Mutating an antibody against a Chloroflexota ester cyclase

The target is an ester cyclase from Chloroflexota: MSSDVNAAVVRRYVEGIWNQGLFDIAGDLIAPDHVRHDPLLENDIVGIDAVLNQVSALRTALPDLHFEALIYPGEDEFVTRRWTMTGTHRGEWMGFAPTGTKIVNTGMALSRFEVGKIAEEWIQRDDIGLLRQLEERQGVS

The starting binder is an antibody Fv: VH: QVQLVQSGAEVKKPGASVKVSCKAFGYNFTKSAIHWVRQAPGQGLEWVGWIIILLDFPRYAQKFQGRVTMTRDTSISTAYMELSRLRSDDTAVYYCARQPLGGDLRFLSWGQGTMVTVSS VL: DIQMTQSPSSVSASVGDRVTIACQASQYVDNYLNWYQQRPGKAPQLLIYKASNLHSGVPSRFSGSGSGTDFTLTINSLQPEDFATYYCQQSYSRPVTFGGGTKLEIK

Structure prediction before any mutation:
């Protein structure tokens, strides 16, 4: 079924791209005209290279980045996931220089597929919880 | 084109409050942070604080904690800084500055500045 | 707080000269250091970010170097528009702090 096949692609995306940095497989998983909607960012992230740049930036900020994802096949061309992200803050991120803080952050994403590849994503995560974790390390209120 | 336009100069007496506005044009206001930086006459730059617009998440330098409030109104793309219990050493040009989120801290766009003069 | 010390506080130079401005942090800031240019009566403008990266649209005669605590801004072949005050700014920790400025004047 296309929904179960699409869920398998999302699993490879999370494990291969985000957790392992295996960027060579991106063309198998992500549509060339992919759009990623992140409400915190000024602009949408458009195209494979832009997605990989975001992944690379996060993996640099959190070298031990790990997503644990629960993946839910949706109807038709949609897949949802709920994740817990862990990592240690070792590079600049969110306007903070490295704090050394161990981060635990949660979120969800909706992925829309075209021809077996992720074509569009909507991201929602706990940005306030994240900022509070970073701020506690620096002692700013 | 990105632009931050600030309210006009203010003259205040010690003990009063001032509220400076910063209106944003040419970008998605809600997807950035606004920092406030002041410059006393003939002096350098001093960071006052910041606000993450979308999250309504303001934070202040310890020196200003308890006297400054940073707010925003997303319906008119405007950030505000209010400084209370003014004293003569608060006399400065107050700048707003834009930081796009999701990257390193740097001030990409600055307002033209608002002169606040505190004198008896 | 991290104190930023700039030197010199002022420098006189001619069009075509090369000028170097130093900035020293009181504590380790890695490469989280930015440079701004401020013309008289104007707001500051970003020149260099993360010690050595040229901001979009900034002429290549500007360059930055350093890491840790010691940083420099270099302006090669000064132009008339380069006569301004220059500030370094650390972004390593909050509060964000600036150097005292270096005023570059025409000789």
């Amino acid at each position: 079924m296309s929904s179960d096949v699409n869920a398998a692609v999302v699993r490879r995306y999370v494990e291969g791209i985000w957790n392992q940095g295996l960027f060579d497989i991106a063309g198998d998983l992500i549509a060339p005209d992919h759009v990623r909607h992140d409400p915190l960012l000024e602009n949408d992230i458009v195209g494979i290279d832009a997605v990989l740049n975001q992944v690379s930036a996060l993996r640099t900020a959190l070298p031990d980045l790990h997503f644990e994802a629960l993946i839910y096949p949706g109807e038709d061309e949609f897949v949802t996931r709920r994740w817990t992200m862990t990592g240690t803050h070792r590079g600049e991120w969110m306007g903070f220089a490295p704090t050394g803080t161990k981060i635990v952050n949660t979120g969800m994403a909706l992925s829309r597929f075209e021809v077996g590849k992720i074509a569009e994503e909507w991201i929602q995560r706990d940005d306030i919880g994240l900022l509070r974790q970073l701020e506690e390390r620096q002692g700013v209120s | 084109q990105v632009q931050l336009v600030q309210s006009g100069a203010e003259v205040k007496k010690p003990g009063a409050s001032v509220k400076v506005s910063c209106k944003a044009f040419g970008y998605n206001f809600t997807k950035s942070a606004i920092h406030w930086v002041r410059q006393a006459p003939g002096q350098g730059l001093e960071w006052v604080g910041w606000i993450i617009i979308l999250l309504d998440f303001p934070r202040y330098a310890q020196k200003f904690q308890g006297r400054v409030t940073m707010t925003r109104d997303t319906s008119i793309s405007t950030a505000y800084m209010e400084l209370s219990r003014l004293r003569s050493d608060d006399t400065a040009v107050y700048y707003c500055a834009r930081q796009p989120l999701g990257g390193d801290l740097r001030f990409l766009s600055w307002g033209q500045g608002t002169m606040v003069t505190v004198s008896s | 707080d991290i104190q930023m010390t700039q030197s010199p506080s002022s420098v006189s130079a001619s069009v075509g000269d090369r000028v170097t401005i130093a900035c020293q942090a009181s504590q380790y800031v890695d490469n989280y250091l930015n440079w701004y240019q401020q013309r008289p009566g104007k707001a500051p403008q970003l020149l260099i970010y993360k010690a050595s990266n040229l901001h979009s649209g900034v002429p290549s005669r500007f360059s930055g170097s350093g890491s840790g605590t010691d940083f420099t801004l270099t302006i090669n072949s000064l132009q008339p528009e380069d006569f301004a005050t220059y500030y370094c700014q650390q972004s390593y920790s909050r509060p964000v702090t600036f150097g005292g400025g270096t005023k570059l004047e025409i000789k």

Antibody residues carry H: or L: for the heavy or light chain and are numbered sequentially along each, while target residues have no prefix. The site spans an acidic loop from Asp38 to Asp44, a second loop around Gly95 and Phe96, and a helix bearing Asp127, Ile128, Leu131 and Glu135. All structures and binding changes here are computed, not measured. Each mutant is built on the best design so far, called the reference, and compared with it.

1. Is H:K31Y together with L:Y92I a gain, a loss or neutral for binding? A predicted loss. In the reference, H:Lys31 lies against Pro39, Leu41 and Glu42, and L:Tyr92 rests on Ala97. The mutant cannot be placed reliably, so its contacts are unknown. Removing a positive charge beside an acidic loop may hurt, but either mutation could be responsible.

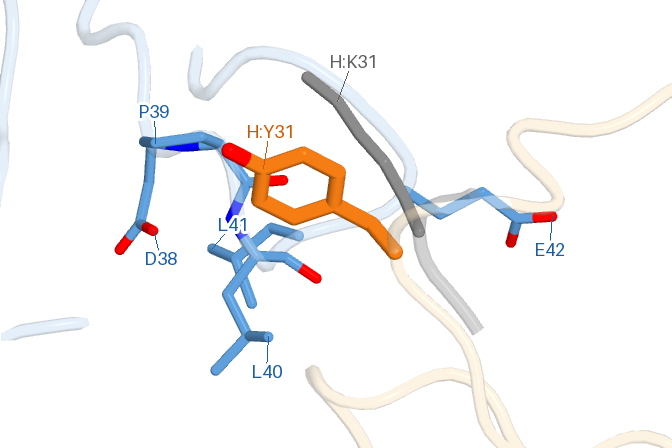
H:K31Y is overlaid on the earlier pose beside Asp38 to Glu42, with the old side chain gray, the new one orange and target residues blue. Each close-up shows one of several predicted models, with close polar atoms joined by dashes; the text goes by what most predictions agree on, which may be fewer bonds.

2. How does H:K31L stack up against the reference? It is predicted to fall behind. Again the binding pose is uncertain. Leucine offers a nonpolar surface for Pro39 and Leu41 but has no charge to complement Glu42, which suggests that packing alone is not enough here.

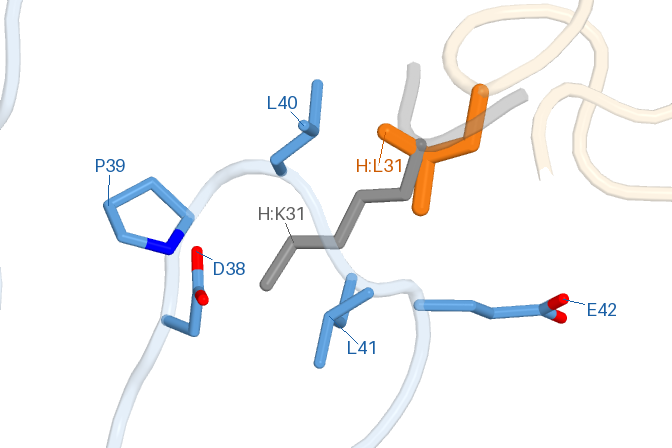
H:K31L is shown with the target loop from Asp38 to Glu42.

3. Does H:L55V make a better or a worse binder? A worse one, as modelled. H:Leu55 sits between loop and helix, touching Leu40, Asp127 and Ile128. Valine is shorter and may fail to span that gap, though there is no dependable structure to confirm it.

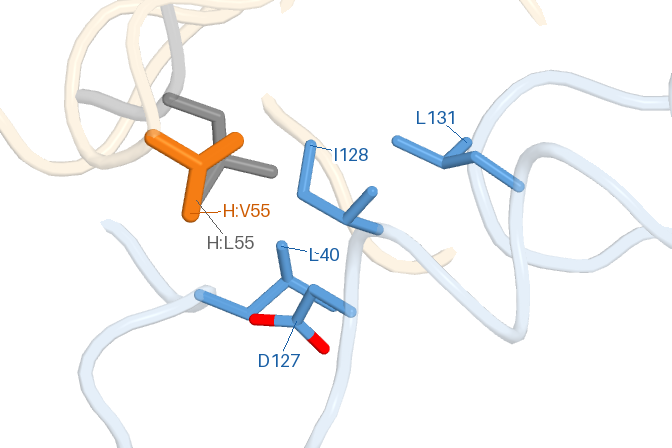
H:L55V is shown with Leu40, Asp127, Ile128 and Leu131.

4. Can H:L55E out-bind the reference? No, it is expected to fall short, and its placement is unresolved. Glutamate would put a negative charge next to Asp127 and among nonpolar side chains, a likely mismatch with both. The starting design remains the reference.

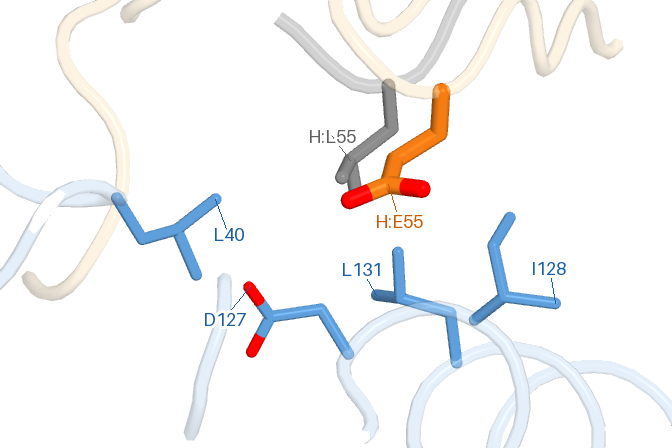
H:L55E appears beside Leu40, Asp127, Ile128 and Leu131.

5. Do H:K31R and H:F57Y together bring a gain, a loss or no change? A computed gain, and both are carried forward. H:Arg31 keeps lysine's packing, adds a salt bridge to Asp44, and forms a hydrogen bond between its backbone and that of Glu42. H:Tyr57 retains phenylalanine's contact with Leu131, reaches Ile128 and hydrogen-bonds to Glu135. Elsewhere, L:Lys50 pairs with Glu92. Both mutations add polar contacts while preserving packing, but their contributions cannot be separated here.

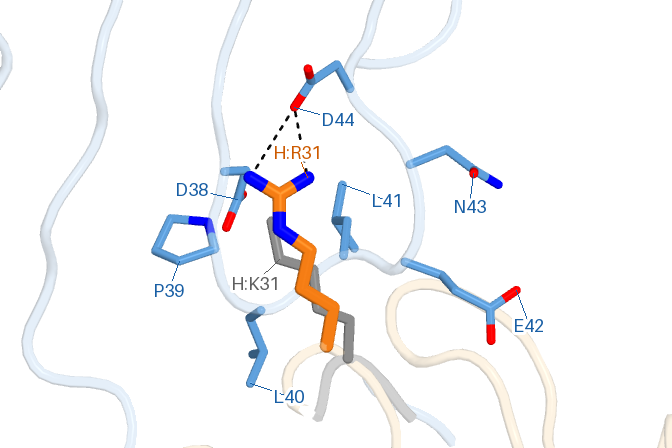
H:K31R is shown with the target loop from Asp38 to Asp44.

6. Where does H:L54R stand against the reference? Ahead in predicted binding, so it is kept. Leucine touches only Pro39. Arginine holds that contact while adding a hydrogen bond to Gln124 and a salt bridge to Asp127. Its long stem and charged tip plausibly suit a nonpolar spot with an acid nearby. Next door, H:Leu55 trades contact with Leu40 for Ile128.

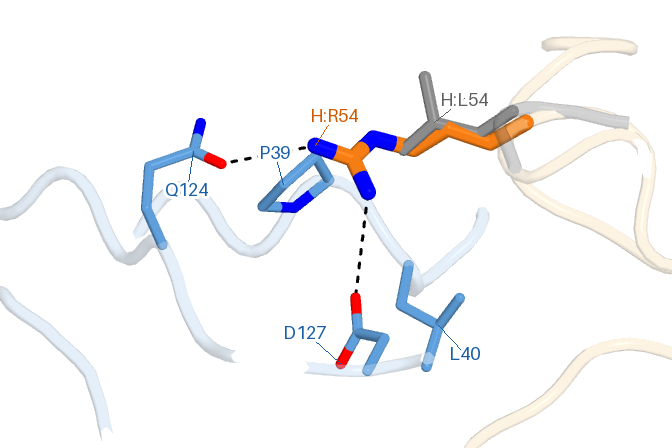
H:L54R is shown with Pro39, Leu40, Gln124 and Asp127.

7. Is the binder better or worse with H:L105S? Worse, by prediction. H:Leu105 lies against Gly95, whereas the serine makes a backbone hydrogen bond with Glu92. Meanwhile L:Tyr32 loses its own hydrogen bond to Glu92, and H:Ser32 and H:Pro100 no longer press against Glu42. The new bond apparently cannot repay these losses, and leucine stays.

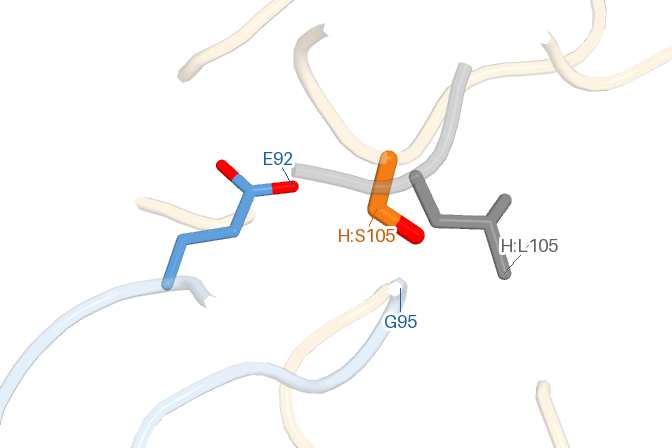
H:L105S appears beside Glu92 and Gly95.

8. Can H:W50V out-bind the reference? No, the prediction is roughly a tie. H:Trp50 leans on Phe96, while valine finds no lasting contact. L:Arg94 also exchanges a hydrogen bond to the Gly95 backbone for a salt bridge to Glu135. That exchange may compensate, or the tryptophan may contribute little. The reference keeps H:Trp50.

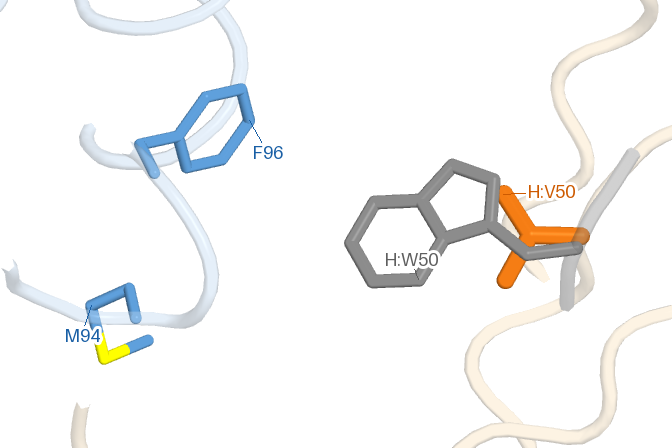
H:W50V is shown with Met94 and Phe96.

9. Is H:Q99F a gain, a loss or neutral? A large predicted gain, and this mutant becomes the reference. Glutamine only grazes Gly95, but phenylalanine settles against it. Glycine leaves its backbone exposed, which probably suits a flat ring. Farther away, H:Tyr27 and H:Asn28 meet Glu42, and H:Arg31 hydrogen-bonds to the Asp38 backbone. Although H:Gly103 loses its bond to Gly95 and L:Tyr92 leaves Ala97, the antibody may be better seated overall.

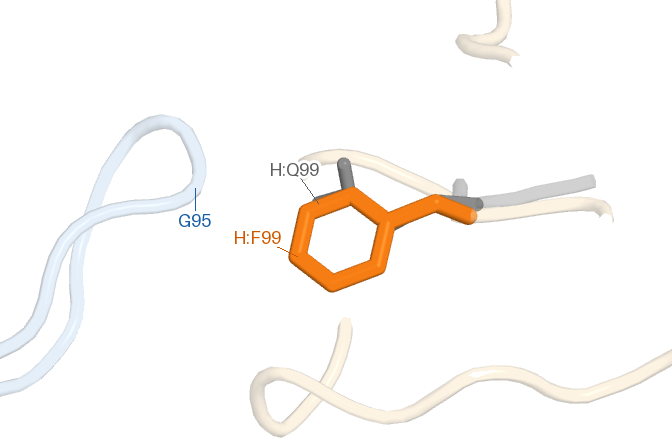
H:Q99F is shown next to Gly95.

10. How does H:L55V compare with this reference? Far behind in computed binding. Leucine here touches Leu40, Asp127 and Ile128, whereas valine reaches only Ile128. H:Arg31 also loses its bond to Asp38. Valine's poor showing in both backgrounds supports the idea that this position needs leucine's reach.

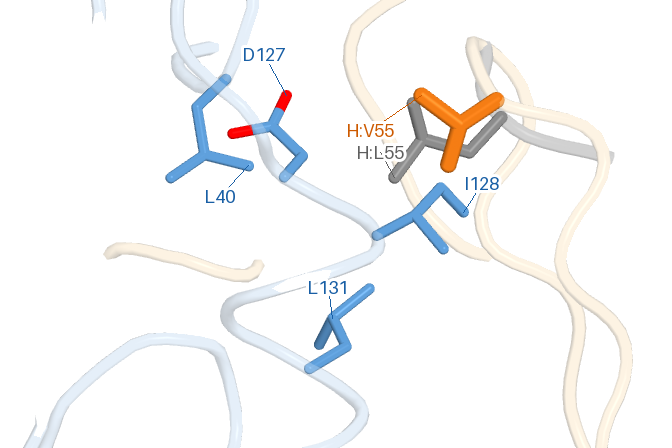
H:L55V is drawn among Leu40, Asp127, Ile128 and Leu131.

11. Does H:R31K make a better or a worse binder? A much worse one, as predicted. Lysine lies against Leu41 and Glu42 but lacks arginine's salt bridge to Asp44 and its hydrogen bonds to the loop's backbone. H:Tyr27 and H:Ser32 also let go of Glu42. Since the charge is unchanged, arginine's advantage probably lies in its longer reach and its broad guanidinium group, which donates hydrogen bonds in several directions.

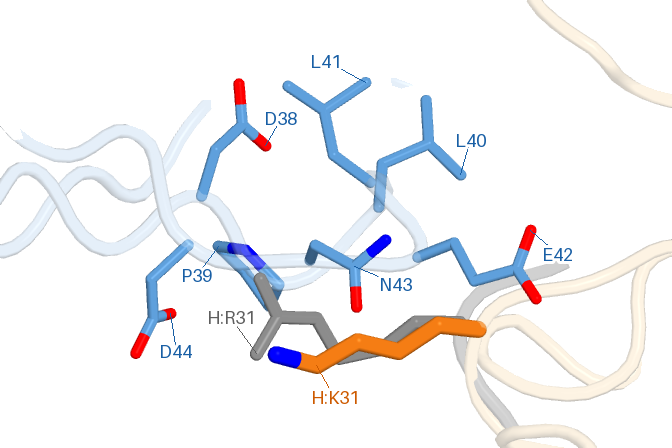
H:R31K appears beside the loop from Asp38 to Asp44.

12. Can H:I52V out-bind the reference? Yes, it is predicted to, and it is carried forward. Isoleucine rests on Leu131, which valine hardly brushes, while H:Tyr57 gains contact with Arg132. A smaller side chain may let its neighbours settle against the helix, but the contacts do not clearly explain the gain.

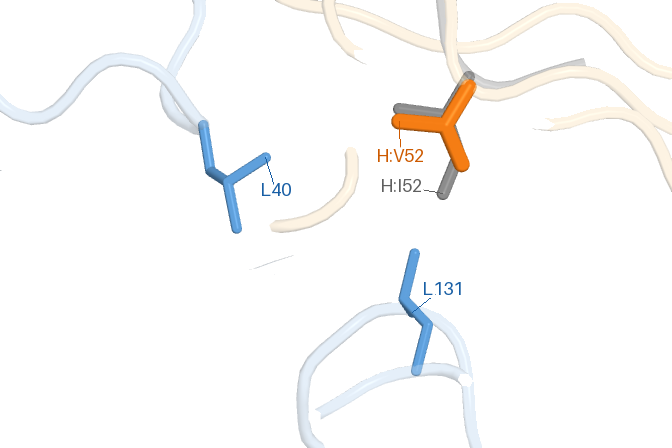
H:I52V is shown with Leu40 and Leu131.

13. With H:Val52 in place, is H:R31K a gain, a loss or neutral? A large computed loss. Lysine preserves the packing against Pro39, Leu41 and Glu42, yet loses the Asp44 salt bridge and the bonds to the Asp38 and Leu41 backbones. Neighbouring residues again loosen their hold on Glu42. This points to polar contacts as arginine's main contribution.

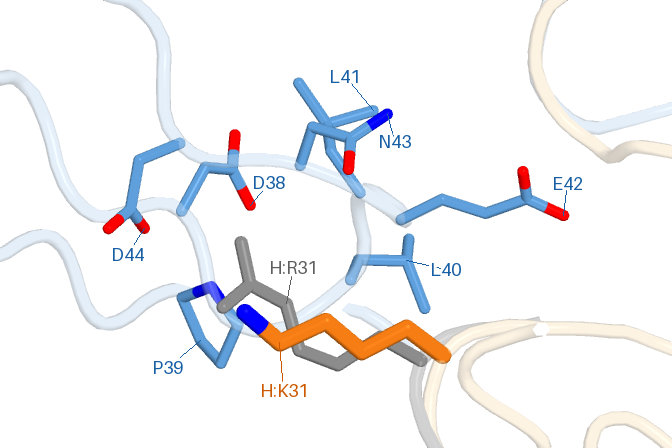
H:R31K is drawn with target residues Asp38 to Asp44.

14. How does H:F99I stack up against the reference? Far behind, as modelled. Phenylalanine covers Gly95, but isoleucine makes no persistent contact, and H:Tyr27 and H:Ser32 lose Glu42. With both glutamine and isoleucine trailing phenylalanine, the ring's size and shape seem to matter more than nonpolar character alone.

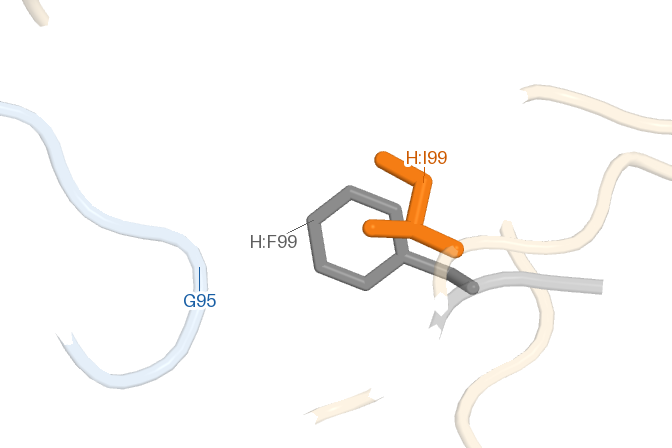
H:F99I appears next to Gly95.

The best design is mutant 12, carrying H:K31R, H:I52V, H:L54R, H:F57Y and H:Q99F. It is predicted to bind far better than the start, with a confidently modelled interface.

Its sequence is: VH: QVQLVQSGAEVKKPGASVKVSCKAFGYNFTRSAIHWVRQAPGQGLEWVGWIVIRLDYPRYAQKFQGRVTMTRDTSISTAYMELSRLRSDDTAVYYCARFPLGGDLRFLSWGQGTMVTVSS VL: DIQMTQSPSSVSASVGDRVTIACQASQYVDNYLNWYQQRPGKAPQLLIYKASNLHSGVPSRFSGSGSGTDFTLTINSLQPEDFATYYCQQSYSRPVTFGGGTKLEIK

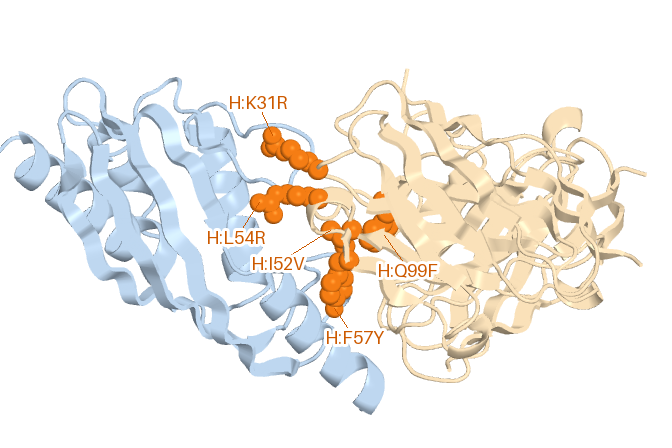
The final complex shows the target in pale blue and the binder in pale orange, with side chains that differ from the start as orange spheres.

What does this target want from a binder? At the acidic loop, the predictions favor H:Arg31, bonding to Asp44 and the backbone while its neighbours gather around Glu42. At Gly95, they favor the flat ring of H:Phe99 and the nonpolar bulk of H:Leu105. Along the helix, they favor the reach of H:Leu55 and the smaller H:Val52. H:Tyr57 fits there too, though it is never tested alone. H:Arg54 is also preferred, but its bonds to Gln124 and Asp127 are absent from the final model, so the reason is uncertain. H:Trp50 appears less important, since valine does about as well.

The predictions argue against lysine or leucine in place of H:Arg31, a shorter or acidic replacement for H:Leu55, glutamine or isoleucine in place of H:Phe99, and serine in place of H:Leu105.